Client: The target is a VapC toxin family PIN domain ribonuclease from unclassified Elusimicrobiota. How does a nanobody cover a site of aromatic and aliphatic side chains while satisfying the charges and exposed backbone among them?

Target sequence: MEIIFVDTSAMYAYFDKSDNEHAITISQIQEIQIPLVTTNYVIDETITLLARNLGTHLAYKIGTDLLNEYFAKIIRVSLDDEKNALEILHKYSDKKFSFTDCISFAIMEKMKIKSAFSFDEHFKQYGKFIIIP

Starting nanobody: EVQLVESGGGLVQPGGSLRLSCAASGYTFDDYNYGWYRQAPGKGREFVAAIFRSGTTYYADSVKGRFTISRDNSKNTVYLQMNSLRAEDTAVYYCAARNFSEYGRTYWGQGTQVTVSS

Modelled complex:
Amino acid sequence: MEIIFVDTSAMYAYFDKSDNEHAITISQIQEIQIPLVTTNYVIDETITLLARNLGTHLAYKIGTDLLNEYFAKIIRVSLDDEKNALEILHKYSDKKFSFTDCISFAIMEKMKIKSAFSFDEHFKQYGKFIIIP
Amino acid sequence: EVQLVESGGGLVQPGGSLRLSCAASGYTFDDYNYGWYRQAPGKGREFVAAIFRSGTTYYADSVKGRFTISRDNSKNTVYLQMNSLRAEDTAVYYCAARNFSEYGRTYWGQGTQVTVSS
């Protein structure tokens, strides 16, 4: 299945014009022709960071685009997904993954998503996906 | 299905300005994000600018500060105002309608030529 997962680091970099990774993220994501997906956990983190760093007005405008899925399809995390993510957290306890990372890994494995757009080293440390860029 | 028709291209001197238009029809204009892309001879197509339904805009570094994308929902039209044009801006410019969550669903116009030459 040709889908690309977008994590918080990449999504935030897309929308925060001052982010060091903004230029490369804009260029590469805009040229991707296959669907982008993410989770509601990533959406939560992203909107929270935007509001904190860029103010509520801009976070509202961008959050509207995100929640209407104009940027990426939002996978709604189930209880079973959360339990699976908790097992990943336990298995990789030495890696310091966040629960949101573990959710992302569990969703990507469940849906057989091979590629992630992410600047977070934890995605490379997990070692099961192709990481873009 | 969205149909897109670009206009406004032409020959212009360095430092000059052009305004491109993209008229959209066929589906609900408001449901899509819009963008401009360009392709110079012998090069791949590259991103220029995007505008989301909310009005939030994004630009390639090479055009930031010189180009402005806008949309007029009442006219189903997207614009690209190009100021301070340079020779490297010479390309065929394409309008695109896209929802990033939908697999492979990008609608393209036929393109309009912009040539920056003295």
């Amino acid at each position: 299945m040709e889908i690309i997962f977008v994590d918080t680091s990449a999504m935030y970099a897309y929308f925060d014009k001052s982010d060091n990774e903004h230029a490369i993220t804009i260029s590469q994501i805009q040229e991707i022709q296959i669907p982008l997906v993410t989770t509601n956990y990533v959406i939560d983190e992203t909107i929270t960071l935007l509001a904190r760093n860029l103010g509520t007005h801009l976070a509202y405008k961008i959050g509207t685009d995100l929640l209407n899925e104009y940027f990426a399809k939002i996978i709604r995390v189930s209880l079973d997904d959360e339990k699976n993510a908790l097992e990943i957290l336990h298995k990789y306890s030495d890696k310091k993954f966040s629960f949101t990372d573990c959710i992302s890994f569990a969703i990507m494995e469940k849906m057989k998503i091979k590629s992630a757009f992410s600047f977070d080293e934890h995605f490379k440390q997990y070692g099961k996906f192709i990481i873009i860029p | 299905e969205v149909q897109l028709v670009e206009s406004g291209g032409g020959l212009v001197q360095p430092g000059g300005s052009l305004r491109l238009s993209c008229a959209a029809s066929g589906y609900t204009f408001d449901d899509y994000n819009y963008g401009w892309y360009r392709q110079a001879p012998g090069k791949g197509r590259e991103f220029v600018a995007a505008i989301f339904r909310s009005g939030t805009t994004y630009y390639a570094d090479s055009v930031k500060g010189r180009f402005t994308i806008s949309r007029d929902n009442s006219k189903n039209t997207v614009y690209l105002q190009m100021n301070s044009l340079r020779a490297e801006d010479t390309a065929v410019y394409y309008c695109a309608a896209r929802n990033f969550s939908e697999y492979g669903r990008t609608y393209w116009g036929q393109g309009t030529q912009v040539t920056v030459s003295s």

Consultant: Each trial tests that balance against the running best. All structures and outcomes here are computed, not measured in an assay. Numbering is sequential along each chain, and swaps are always in the binder.

Client: What comes of D31N in CDR1, F52W and T56L in CDR2, and S101A in CDR3?

Consultant: Predicted binding is improved, and this becomes the running best. W52 keeps the phenylalanine's contacts with target Y14, F15, D65 and F71, adding packing against Y70 and a hydrogen bond to Y14. Where threonine only grazed the surface, L56 rests on target L58 and I62. Better packing plausibly outweighs the hydrogen bonds lost from binder S101 and R53, though no swap is isolated.

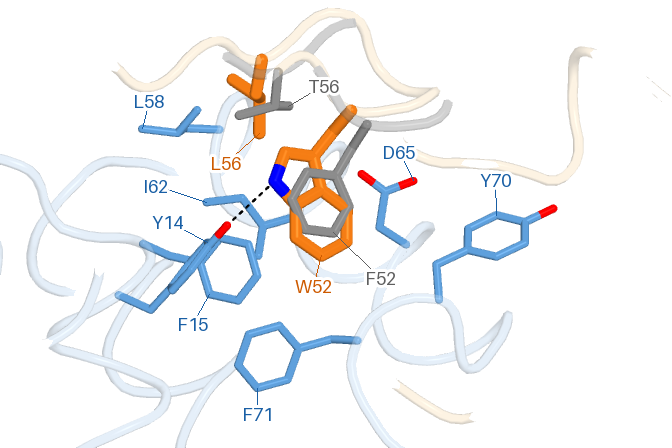
F52W and T56L near target Y14, L58, I62 and Y70, with old side chains gray, new ones orange and target residues blue. Each close-up shows one of several predicted models, with close polar atoms joined by dashes; the text follows the consensus of the predictions, so the two can differ.

Client: What about S54R with Y103R?

Consultant: Predicted binding is sharply reduced, and no reliable pose emerges. S54 normally hydrogen-bonds to target D65 beside K61, while binder Y103 lies on target P35. Arginine may fit poorly at either spot.

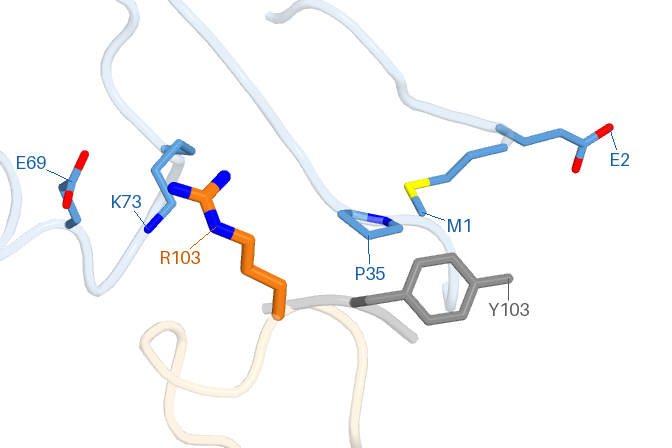
Y103R overlaid on the earlier pose, near target E2, P35 and K73.

Client: And N31T, S54R, L56F and Y103L?

Consultant: The set underperforms badly in silico. Its placement is uncertain, so contacts cannot explain why, but S54R is a suspect shared with the previous trial.

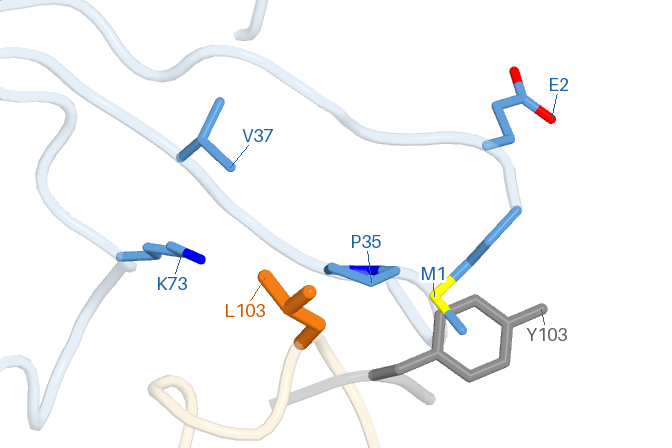
Y103L near target P35, V37 and K73.

Client: How does F100Q fare alone, in CDR3?

Consultant: It is predicted to diminish binding. F100 nestles against target I29, Q30, L36 and F71, pairing its backbone with those of L36 and Y70. Glutamine still reaches target L36 and F71 but loses I29, Q30 and the Y70 bond, suggesting that this greasy patch prefers a nonpolar ring.

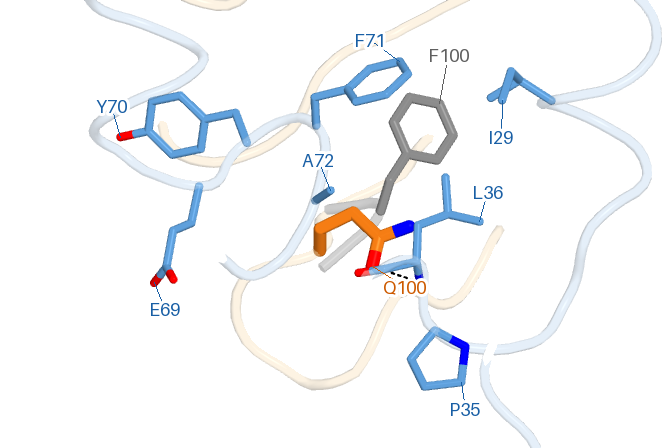
F100Q among target I29, L36, Y70 and F71.

Client: Suppose W52F is paired with F100Y?

Consultant: That underperforms in silico. F52 gives up the hydrogen bond to target Y14 and the packing on Y70. Binder Y100 loses contact with target Q30 and the backbone bond to Y70. Either loss could matter.

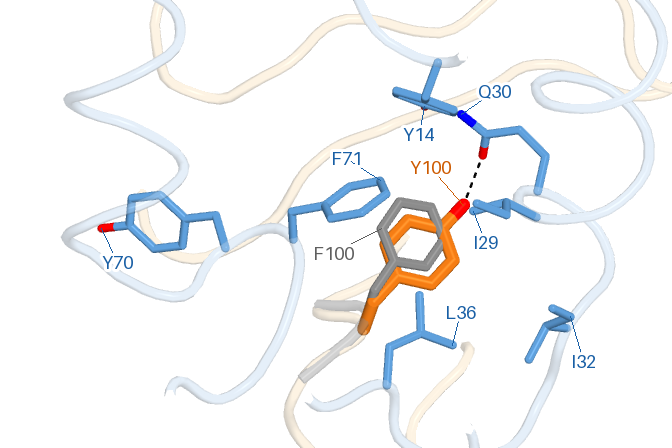
F100Y among target I29, Q30, L36 and F71.

Client: What do D30S, N33K, L56F and G104Y do?

Consultant: They are predicted to diminish binding greatly, leaving no dependable pose. Binder D30 and G104 had little contact to lose. Lysine might break N33's bond to the target Y70 backbone, or the added rings might crowd the interface.

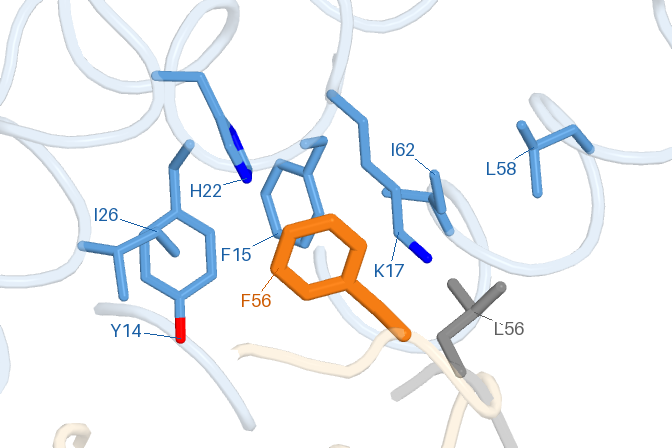
L56F with target F15, L58 and I62.

Client: How about N31T, S54E, R98H and T106E?

Consultant: Predicted binding is much reduced, and the binder cannot be placed with confidence. The swaps replace three hydrogen-bonding residues: S54 bonds to target D65, R98 to the backbone of target Q30 and I32, and T106 to target Q33. Glutamate at 54 could also repel that aspartate.

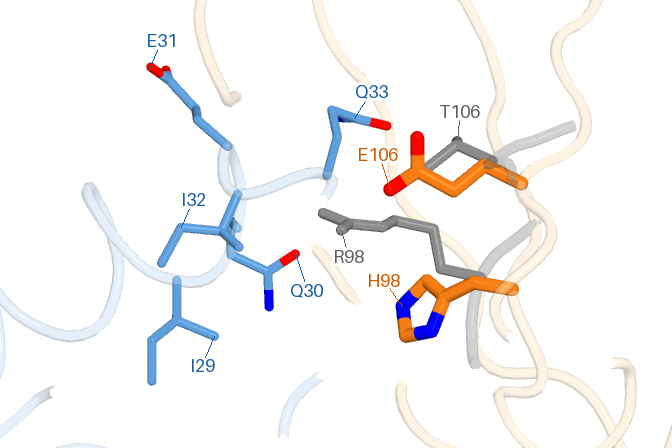
R98H and T106E overlaid on the earlier pose, near target Q30, I32 and Q33.

Client: And W52V with R98Q?

Consultant: This pair underperforms severely in silico. There is no trustworthy pose to read, but valine offers far less surface than tryptophan to the target's aromatic cluster, and glutamine lacks arginine's reach and charge.

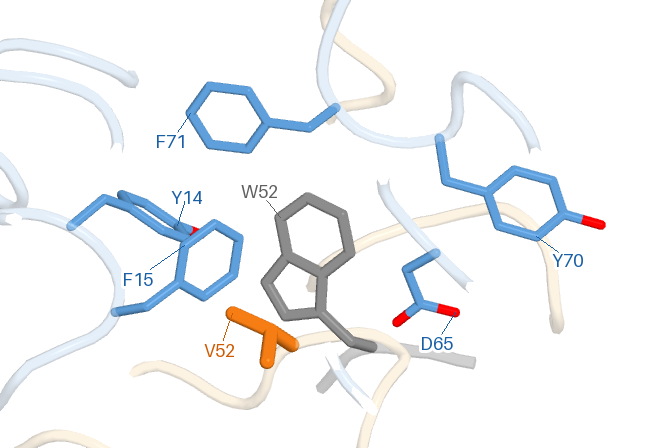
W52V facing target Y14, F15, Y70 and F71.

Client: What happens with W52L and S54E?

Consultant: Predicted binding is steeply reduced, with the pose unresolved. Leucine cannot supply the indole's hydrogen bond to target Y14, and glutamate would put like charges together at target D65. Both explanations are inferences.

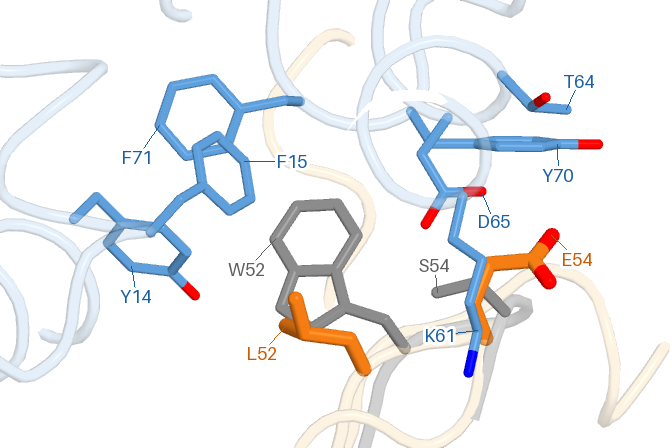
W52L and S54E near target Y14, K61, D65 and F71.

Client: What about Y58Q in CDR2, together with R98L?

Consultant: They underperform by a wide margin in silico and yield no convincing complex. Y58 normally spreads across target Y14, F15, K17, H22 and I26, which glutamine probably cannot match. Leucine's side chain cannot donate R98's hydrogen bonds.

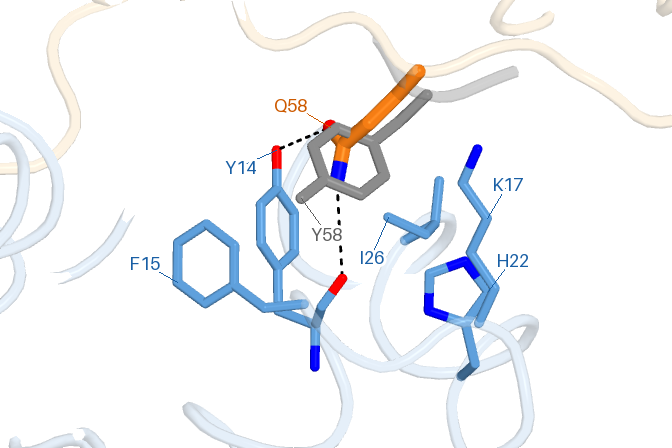
Y58Q against target Y14, F15, K17, H22 and I26.

Client: And A50G with S54A, both in CDR2?

Consultant: These are predicted to diminish binding strongly, and the pose is again uncertain. A50 only brushes target Q30, so losing the serine hydroxyl that bonds to target D65 seems the likelier cause, although glycine could loosen the fold locally.

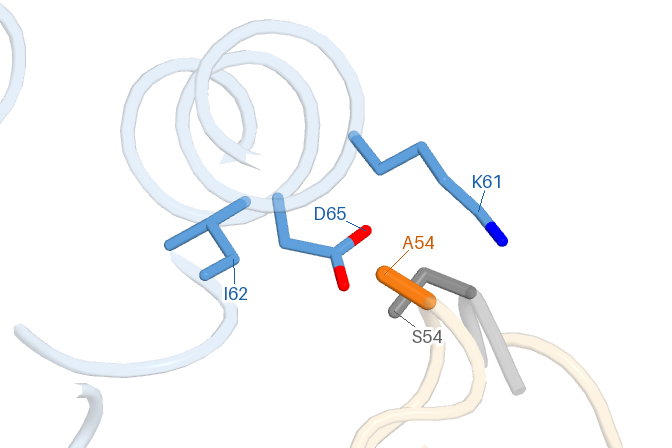
S54A beside target K61, I62 and D65.

Client: What does T57D do in the same loop?

Consultant: It is predicted to boost binding and joins the running best. Aspartate keeps threonine's backbone hydrogen bond to target K17 and adds a salt bridge with it, the likely source of the gain. Binder framework residue Y37 also gains packing against target Q30.

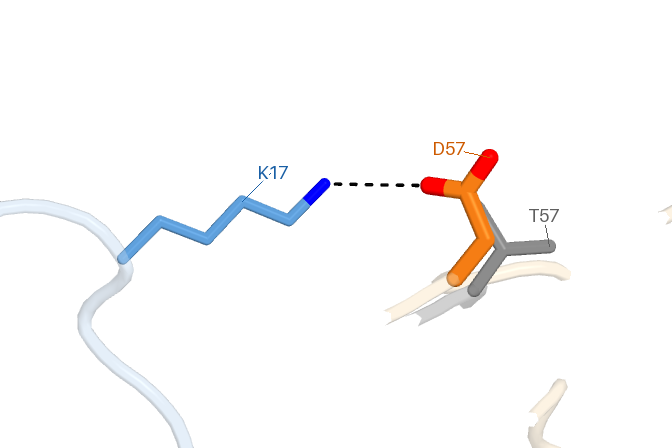
T57D beside target K17.

Client: How do A50M, L56V, Y59N and F100Q fare?

Consultant: Predicted binding is reduced. M50 gains packing on target Q30, but V56 trades target L58 for K61, Q100 again loses the backbone bond to target Y70, and W52 loses its bond to target Y14. Binder Y59 had little contact anyway. The result fits the earlier F100Q trial.

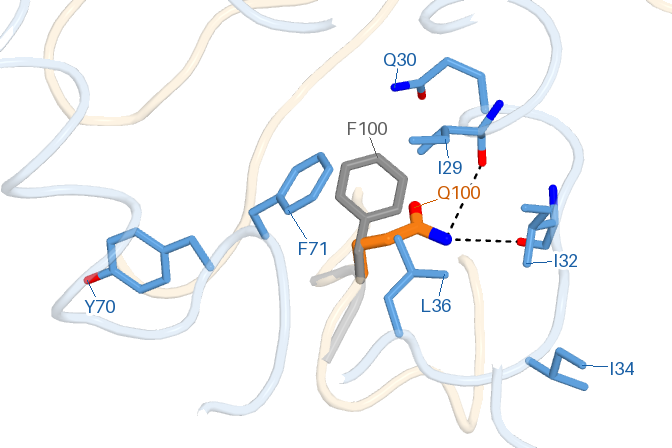
F100Q among target I29, Q30, L36 and F71.

Client: What about Y59R, R98E, N99I and Y103F?

Consultant: The combination underperforms heavily in silico, without a credible pose. Glutamate at 98 would face backbone carbonyls that need a donor, a plausible cause. Changes to N99's packing on target Y70, or Y103's on target P35, may contribute.

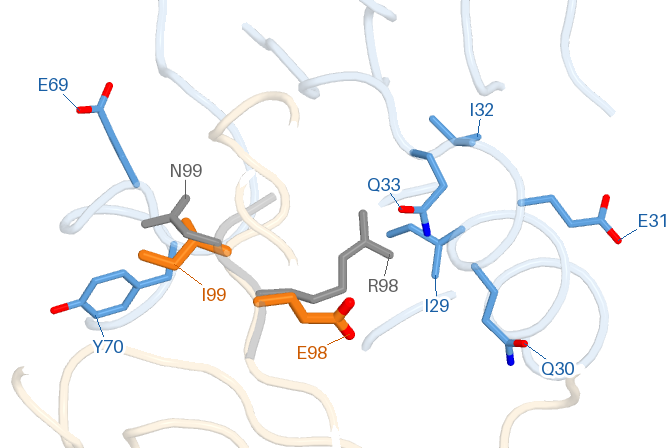
R98E and N99I near target Q30, I32 and Y70.

Client: And S54N by itself?

Consultant: Predicted binding is greatly reduced. Asparagine loses serine's hydrogen bond to target D65 and merely skims K61. Nearby, binder W52 bonds to target D65 instead of Y14, and binder Y58 loses a bond to the target F15 backbone. Even a modestly larger side chain seems to unsettle this loop.

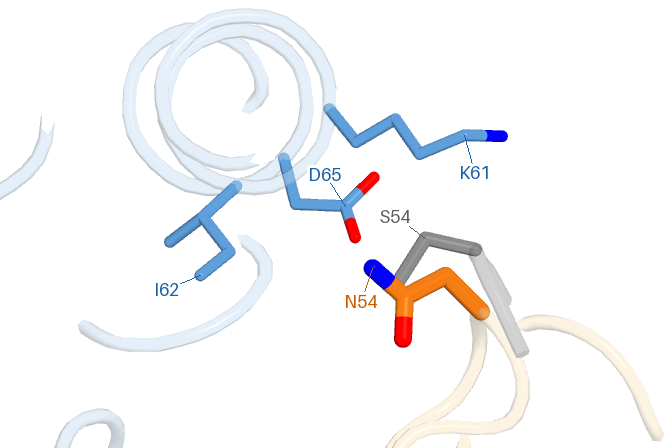
S54N beside target K61, I62 and D65.

Client: What follows from N33Y and L56I?

Consultant: They are predicted to diminish binding markedly. Y33 gains a hydrogen bond to target Q30, but binder Y37 and F47 lose theirs to target Q30 and E31. I56 hardly reaches target L58 and I62, where leucine sat snugly. Tyrosine's bulk or isoleucine's branching could be responsible.

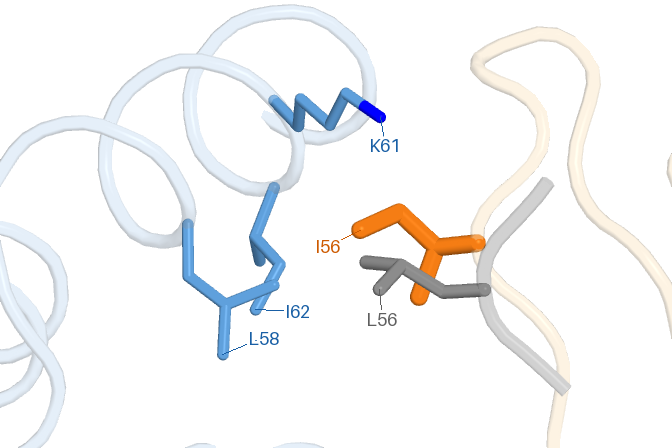
L56I near target L58, K61 and I62.

Client: How about Y103L with T106S, in CDR3?

Consultant: This pair far outperforms the running best in silico and replaces it. L103 keeps tyrosine's contact with target P35 and adds Q33, while binder S106 drops threonine's hydrogen bond to that glutamine. Leucine may fit this edge better, but the swaps are not separated, and these modest contact changes do not fully explain so large a gain. Y103L's earlier poor showing may reflect its companions.

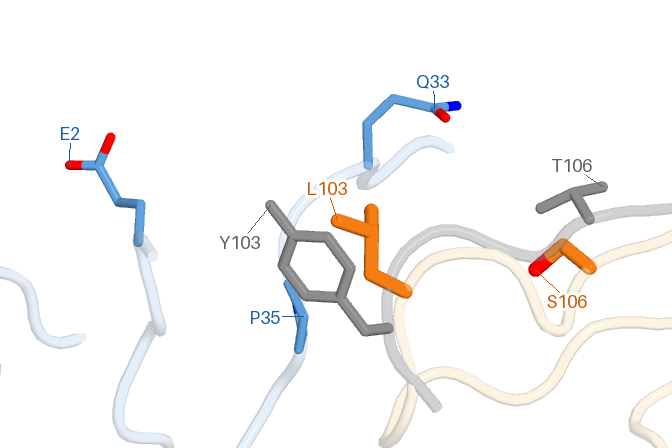
Y103L and T106S near target E2, Q33 and P35.

Client: Which design is best overall?

Consultant: The one carrying D31N, F52W, T56L, T57D, S101A, Y103L and T106S. Its predicted binding is far better than the start's, and its interface is confidently modelled.

Final sequence: EVQLVESGGGLVQPGGSLRLSCAASGYTFDNYNYGWYRQAPGKGREFVAAIWRSGLDYYADSVKGRFTISRDNSKNTVYLQMNSLRAEDTAVYYCAARNFAELGRSYWGQGTQVTVSS

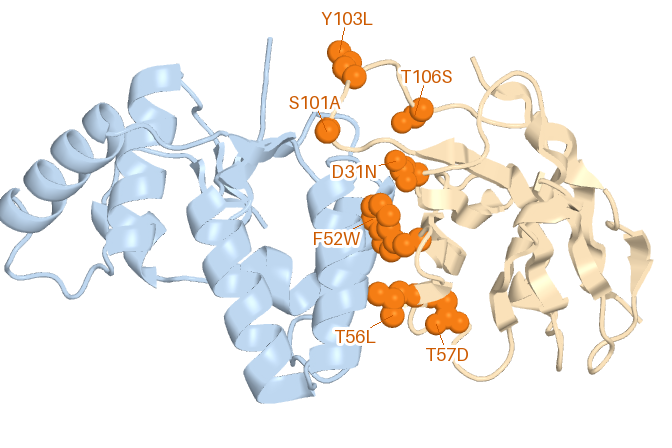
The final complex, target pale blue and binder pale orange, with side chains that differ from the start as orange spheres.

Client: So what does this target want from a binder?

Consultant: The predictions favor aromatic anchors: W52 against target Y14, Y70 and F71, Y58 across target F15, H22 and I26, and F100 on target L36 and F71. Around them, they favor leucine at 56 and 103 for nonpolar packing, aspartate at 57 for target K17, and a small hydroxyl at 54 for target D65. Binder R98 donates hydrogen bonds to exposed target backbone, while framework Y37 and F47 hold target Q30 and E31.

Single swaps support S54, D57 and F100 most directly, and the rest is inferred from contacts and combined swaps. The predictions argue against replacing S54 or R98, shrinking W52 or Y58, and adding polarity at 100.